Designing a nanobody against a Salvia divinorum pentatricopeptide repeat protein

The target is the pentatricopeptide repeat-containing protein, chloroplastic-like protein, from Salvia divinorum.

Target sequence, possibly a single domain: MANKGCLPDVVTYTVLIAALCEEGRMGEAKDMMTQMANKGCLPNSVTYNVFVQGLLKRNKTDDAILLLKEMDARGGCTLNATTILMLSEPLRREGKDSVIFDVVIKLLPKKV

Starting nanobody, numbered sequentially along the chain: EVQLVESGGGLVQAGGSLRLSCVASGILISGSFMAWYRQPPGNERDWVATILESGTKYADSVKGRFTVSRDNAKNTLYLQMNSLEPEDTATYYCWDIERDIWGQGTLVTVSS

Predicted starting complex, target first:
Amino acid sequence: MANKGCLPDVVTYTVLIAALCEEGRMGEAKDMMTQMANKGCLPNSVTYNVFVQGLLKRNKTDDAILLLKEMDARGGCTLNATTILMLSEPLRREGKDSVIFDVVIKLLPKKV
Amino acid sequence: EVQLVESGGGLVQAGGSLRLSCVASGILISGSFMAWYRQPPGNERDWVATILESGTKYADSVKGRFTVSRDNAKNTLYLQMNSLEPEDTATYYCWDIERDIWGQGTLVTVSS
Repeated sequence: MANKGCLPDVVTYTVLIAALCEEGRMGEAKDMMTQMANKGCLPNSVTYNVFVQGLLKRNKTDDAILLLKEMDARGGCTLNATTILMLSEPLRREGKDSVIFDVVIKLLPKKV
Repeated sequence: EVQLVESGGGLVQAGGSLRLSCVASGILISGSFMAWYRQPPGNERDWVATILESGTKYADSVKGRFTVSRDNAKNTLYLQMNSLEPEDTATYYCWDIERDIWGQGTLVTVSS
């Protein structure tokens, strides 16, 4: 229950990050994500999926890989189907030996 | 209806071989991002292998013993399992990652 009592809440931060991504303001989106964590409002799966998708829509694949690594290091977060679909083309391009392939495998859901 | 159906599981002695099939219906799996996972009794589901157009990747525990392949004419994903060990005992699942569709699983039991 790491996000209890934060103001703004994780949903509000996630909406703001999404809006910044839509405007192409990726640096401000990253600052917002850092700010939420510093205030004890931890990014969740939705936060990470939204930001990864925003980066991919802007062809910021290298930045998306860095965010995926952060997502993996934090733990407890997984990719949703939309993000996996958006990653399919970079995965095909980079191949089996790529860092992106390794990170994506770690972020796949483990449960049935 | 879209389905993945695994088959080919059974009881086999250690050192033996087994070939699992995952037959797709309602979709074509040609070029799809697909994987094999396995769930040992009483344990978490573990990644086994992934297939992309650009290549395949294997978990360290099965590398050199298992081979994933795809037959587009039969719309089937295969897992060839050689040099089987009791630790390979598990229910094996195929997964179409892009469509987020799982099969129902096929049980492999490896006796010592």

None of these binders was made or assayed; all structures and effects on binding are predictions.

Problem. Trial 1 takes the starting design as the template, the best design so far. What does F33L, in the binder's CDR1, do?

Solution. It is predicted to be harmless. F33 rests against target L91 and F101, whereas leucine meets I105, apparently remaining hydrophobic and large enough to serve. The binder's framework gains contacts with target K111 and V112, while its W95 loses target L108. The template keeps F33.

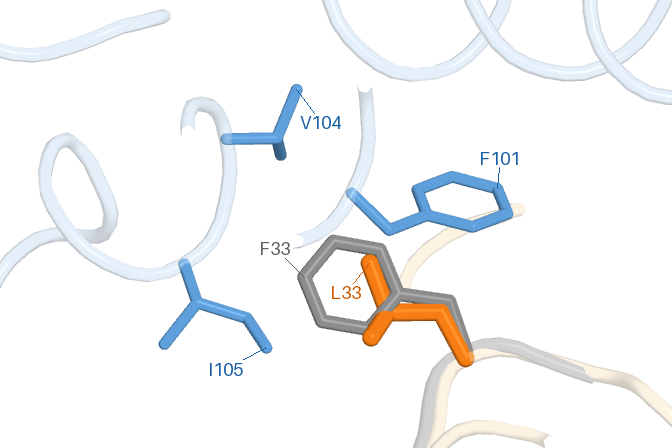
F33L near target F101, V104 and I105, with the old side chain gray, the new one orange and target residues blue. Each close-up shows one of several predicted models, with close polar atoms joined by dashes; the description keeps to bonds found in a majority of the models.

Problem. Trial 2 tries F33R at the same position. How does arginine fare?

Solution. Predicted affinity decreases sharply, and no reliable bound structure emerges. Arginine probably suits this site poorly because it brings a charge to the nonpolar surface of target L91 and F101. The substitution is dropped.

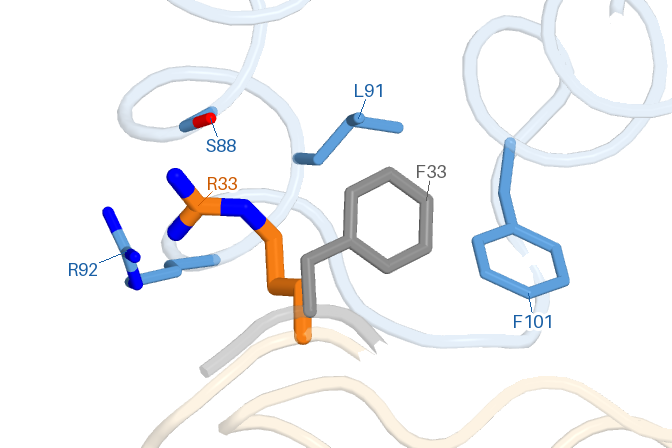
F33R with target S88, L91, R92 and F101.

Problem. Trial 3 combines F33V with T56I in CDR2. What is the effect?

Solution. The pair is predicted to be very harmful, and the binder's placement becomes uncertain. Valine may be too short to reach target L91 and F101, while binder T56 only grazes target K96 to begin with. Either substitution could be responsible, and neither is kept.

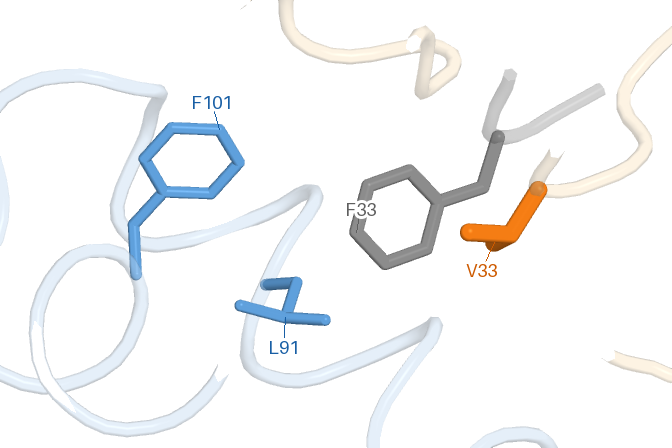
F33V with target L91 and F101.

Problem. Trial 4 makes T50E in CDR2 and W95F in CDR3. How does this pair compare with the template?

Solution. Predicted affinity decreases greatly, with no dependable model of the complex. In the template, binder T50 lies against target I105, and binder W95 against target L108 and P109. A charge beside I105 is plausibly costly, but this trial cannot separate that from the smaller ring at 95. Both are discarded.

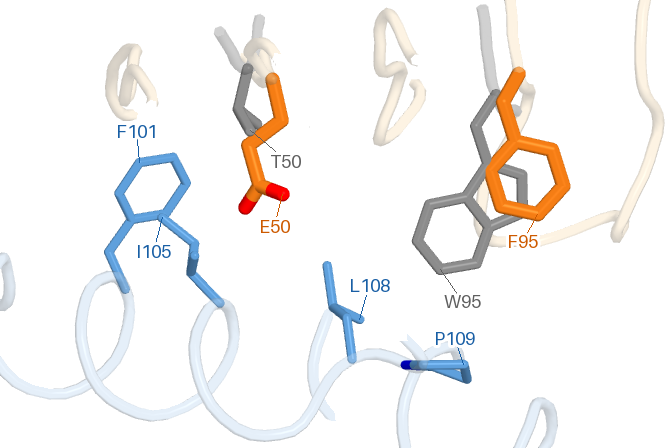
T50E and W95F with target F101, I105, L108 and P109.

Problem. Trial 5 introduces L52F in CDR2. What follows?

Solution. Predicted affinity increases. Leucine contacts only target F101, while phenylalanine also reaches S88 and R92, suggesting that the broad ring fills the space between them better. Elsewhere, the framework gains contacts with target K111 and V112, and binder W95 loses target L108. L52F joins the template.

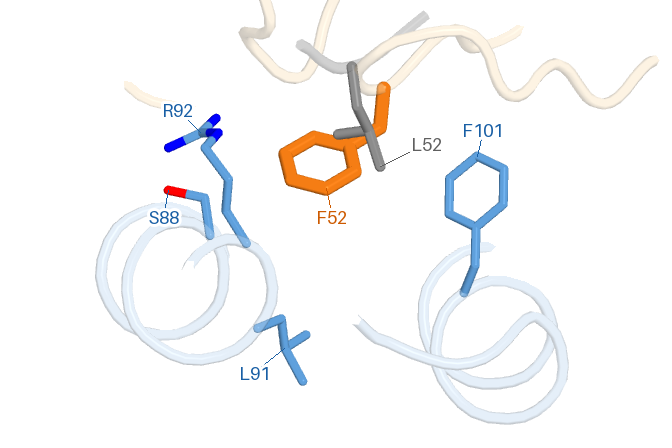
L52F with target S88, L91, R92 and F101.

Problem. Trial 6 makes T50I alone. What happens when isoleucine replaces this threonine?

Solution. The substitution is predicted to be very harmful, leaving the binding mode unresolved. Binder T50 now sits against target I105 and L108, which might seem ideal neighbors for isoleucine. The space may be too tight, or the hydroxyl may matter, but the contacts do not say. T50 stays.

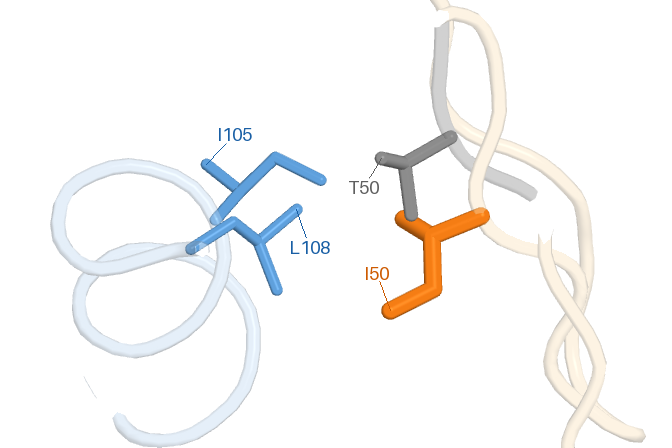
T50I with target I105 and L108.

Problem. Trial 7 pairs F33W in CDR1 with G55E in CDR2. What is the result?

Solution. Predicted affinity increases greatly. Tryptophan keeps the phenylalanine's current contacts with target I84, F101 and V104, adds L91, and hydrogen bonds to S88 and the I84 backbone. Its indole offers both a wide nonpolar face and a hydrogen bond donor. Binder E55 lies against target K96 and F101, where glycine only brushed F101. Either substitution may contribute, and both enter the template.

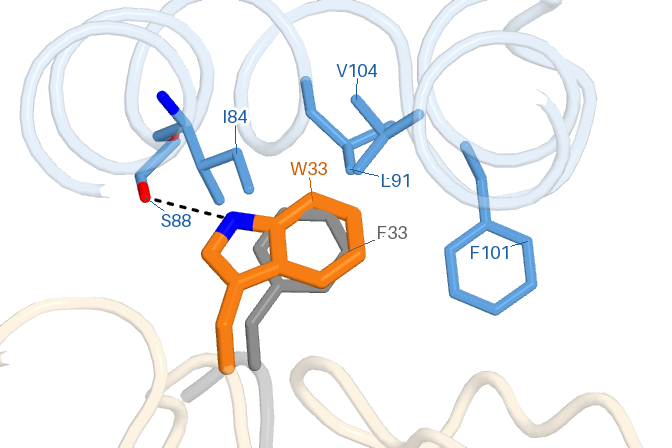
F33W with target I84, S88, L91, F101 and V104.

Problem. In trial 8, the substitutions are T50Q and T56I, both in CDR2. How do they perform?

Solution. Together they are predicted to be very harmful. Q50 retains target I105 but loses L108, and I56 makes no lasting contact. Binder W33 loses target F101 and its hydrogen bond to S88, and binder F52 also leaves S88. New contacts, including a salt bridge from binder E98 to target R92, apparently cannot compensate. The blame cannot be divided, and the template stands.

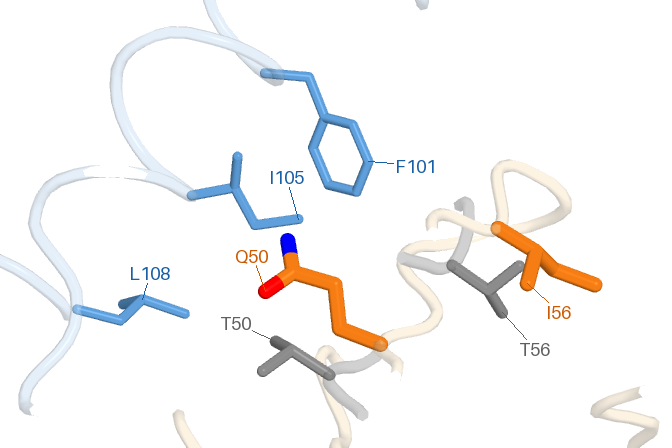
T50Q and T56I with target F101, I105 and L108.

Problem. Trial 9 places two amides in CDR2, through T50N and E55Q. What do they do?

Solution. There is a large decrease in predicted affinity. N50 keeps target I105 but trades L108 for F101, and Q55 keeps target F101 but loses K96. Binder E98 again pairs with target R92, and binder W33 again loses its bond to target S88. A disturbed fit around W33 is a possible cause, though neither substitution is isolated. Neither is retained.

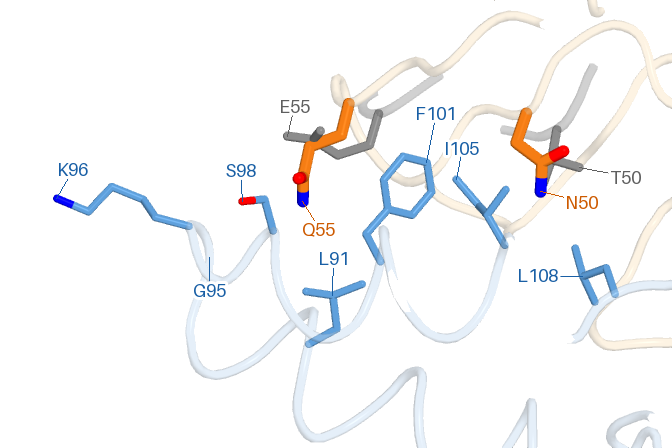
T50N and E55Q with nearby target residues, including K96, F101, I105 and L108.

Problem. Trial 10 exchanges isomers in CDR3 with I97L. Does the exchange matter?

Solution. It is predicted to be helpful. Both side chains contact target I84 and L108, and the only change in partners is that binder E55 loses target K96, so the contacts do not explain the gain. Leucine's branching may simply fit better. I97L is carried into the template.

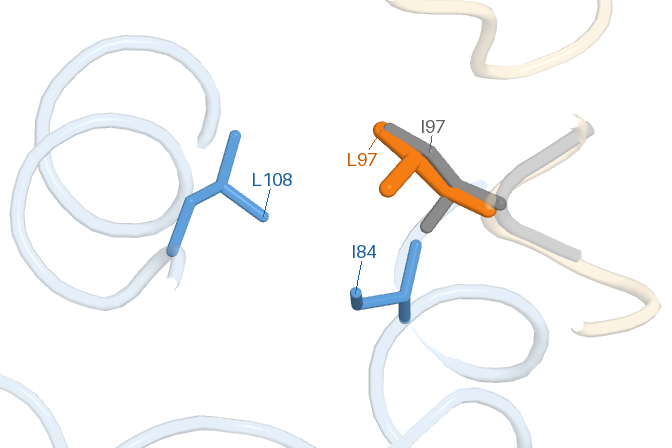
I97L with target I84 and L108.

Problem. Trial 11 makes E53F in CDR2. What is the consequence?

Solution. Predicted affinity decreases steeply. Binder E53 forms a salt bridge with target R92; phenylalanine can lean on that arginine but cannot balance its charge. Binder F52 also loses R92, and W33 loses its bond to the target I84 backbone. The charge pair likely helps hold this region in place, and E53 remains.

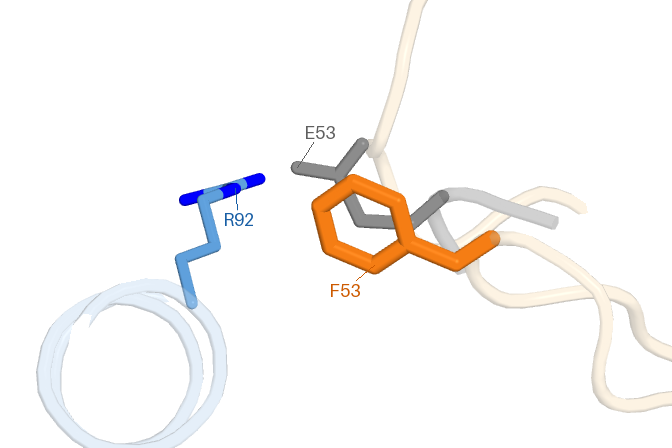
E53F with target R92.

Problem. Trial 12 removes a single methyl group with T50S. How does the design respond?

Solution. The change is predicted to be very harmful. Serine makes only glancing contact with target I105 and L108, and binder W33 loses its bond to the target I84 backbone. This comes despite new salt bridges from binder K57 and E98 to target D102 and R92, respectively. Since isoleucine also fares badly, the site seems to need threonine's particular size and chemistry. T50 is kept.

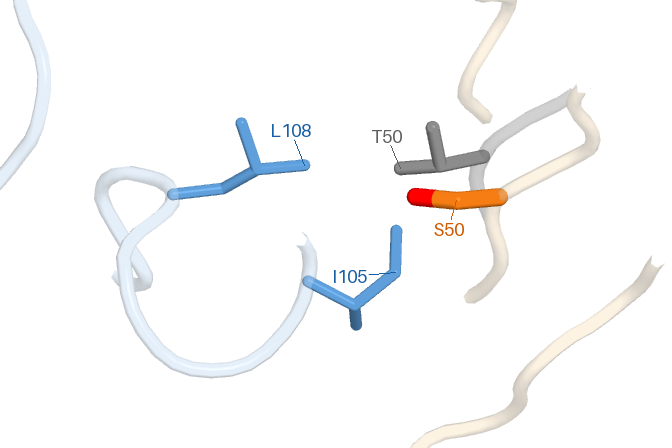
T50S with target I105 and L108.

Problem. Trial 13 returns to CDR1 with W33M. How does methionine compare?

Solution. Predicted affinity decreases. Methionine still contacts target I84, F101 and V104, but gives up L91 and the hydrogen bonds to S88 and the I84 backbone. Binder G31 also loses its backbone bond to target R92, and binder E55 regains target K96 but nears the like-charged D97. This single substitution supports a contribution from the indole itself. The template retains W33.

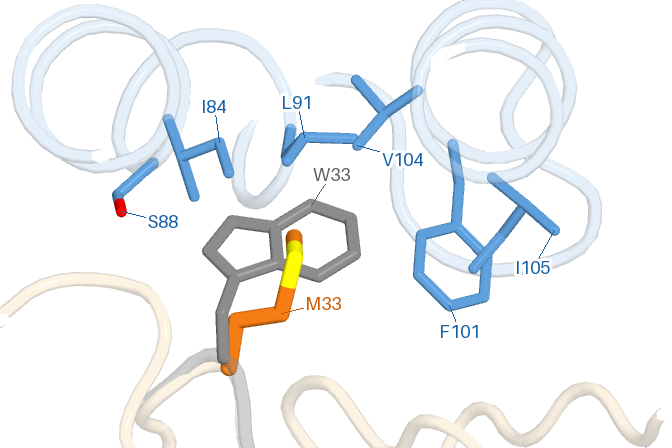
W33M with target I84, S88, L91, F101, V104 and I105.

Problem. Trial 14 changes CDR3 with L97R and R99S. What comes of it?

Solution. The combination is predicted to be very harmful, and no trustworthy docked structure results. Binder L97 nestles against target I84 and L108, whereas binder R99 only skims target A81. A charge at the hydrophobic contact is the likelier cause, although that is not tested separately. Both are left out.

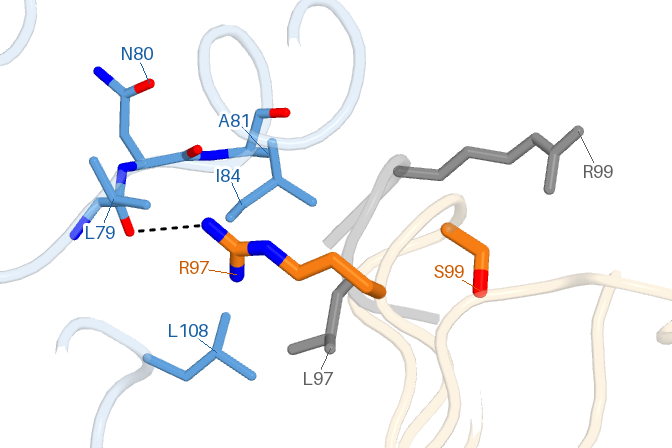
L97R and R99S with target L79, N80, A81, I84 and L108.

Problem. Trial 15 puts K57Y into CDR2. What does tyrosine do here?

Solution. It is predicted to be harmful. Tyrosine contacts target F101 and I105, just as lysine does, but its neighbors shift. Binder W33 trades target F101 and the I84 backbone bond for I105 and L108, and binder T50 loses target L108. The rigid ring may crowd a spot that flexible lysine fits. K57 stays.

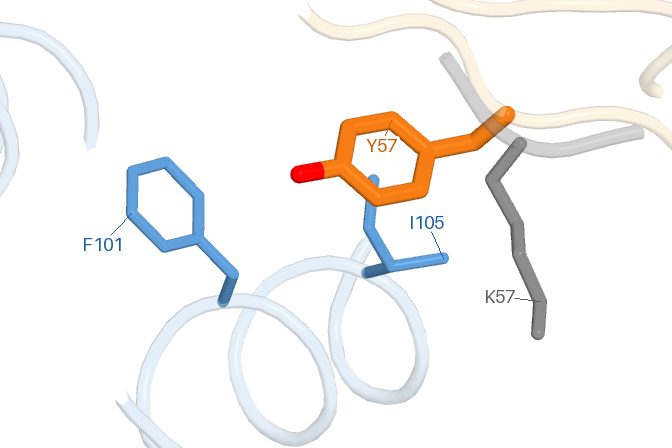
K57Y with target F101 and I105.

Problem. Trial 16 makes W95F by itself in CDR3. What is its effect?

Solution. Predicted affinity is essentially unchanged. Binder W95 touches target P109 and phenylalanine has no steady partner, so that contact seems dispensable. This points toward T50E as the trouble in trial 4, though the template has changed since then. W95 is retained.

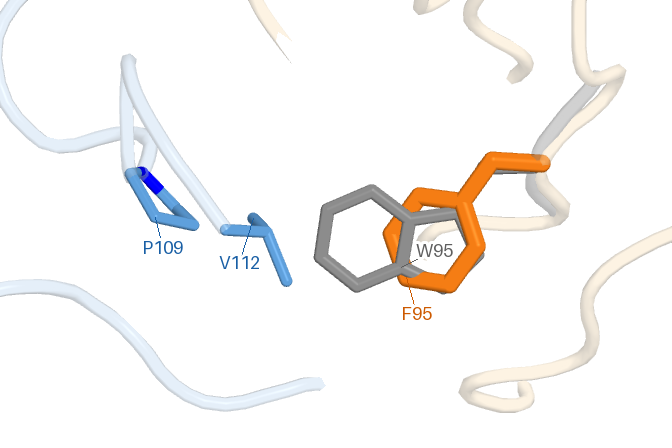
W95F with target P109 and V112.

Problem. Trial 17 tries L97H in CDR3. How does histidine fare?

Solution. Predicted affinity decreases greatly. Histidine contacts target I84 and L108 just as leucine does, so the partners alone do not explain the loss. A flat, polar ring probably matches these aliphatic side chains poorly. The template keeps L97.

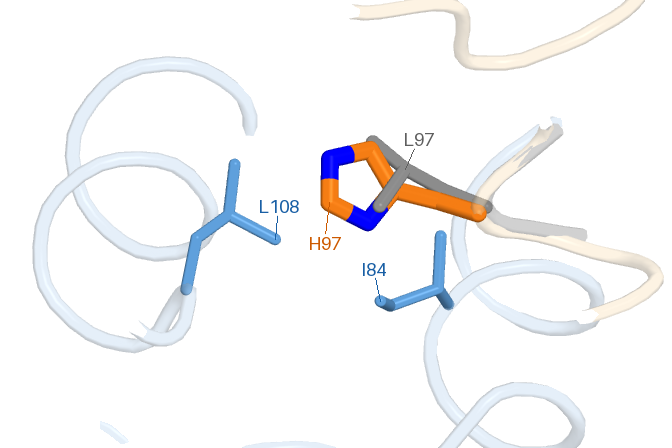
L97H with target I84 and L108.

The best design overall is the template from trial 10, carrying F33W, L52F, G55E and I97L. Its interface is modelled with confidence, and its predicted affinity is far higher than that of the start.

Final sequence: EVQLVESGGGLVQAGGSLRLSCVASGILISGSWMAWYRQPPGNERDWVATIFESETKYADSVKGRFTVSRDNAKNTLYLQMNSLEPEDTATYYCWDLERDIWGQGTLVTVSS

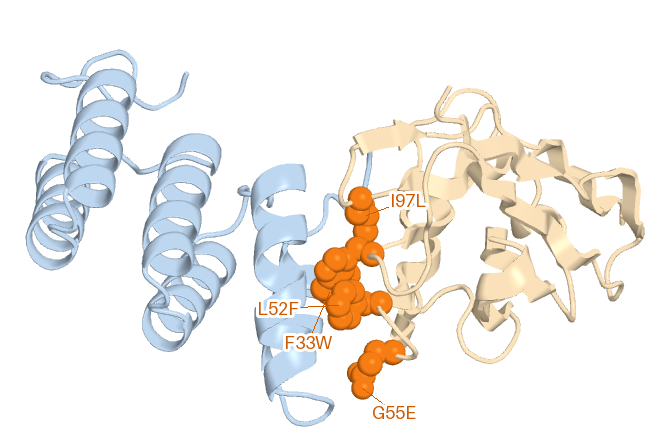
The whole final complex, with the target pale blue, the binder pale orange and side chains that differ from the start as orange spheres.

The predictions favor a binder that fits closely over the target's helical hydrophobic surface of I84, L91, F101, V104, I105 and L108. At binder position 33 they favor tryptophan, which covers much of that surface and hydrogen bonds to target S88 and the I84 backbone. They favor phenylalanine at 52, spanning target S88 to F101, leucine at 97 against target I84 and L108, and threonine at 50 against target I105 and L108.

Around this core, the predictions favor an acidic residue at binder 53 to pair with target R92, and lysine over tyrosine at 57. Binder E55 has no separately established benefit, and position 95 tolerates a smaller aromatic ring. Framework residues 37 and 44 to 47 hold the target's tail, P109 to V112, although no trial varies them.

The predictions argue against arginine at binder 33, polar or charged side chains at 97, and giving up the salt bridge at 53. They also argue against replacing T50, since every variant that does so, even with serine, is predicted to bind far more weakly.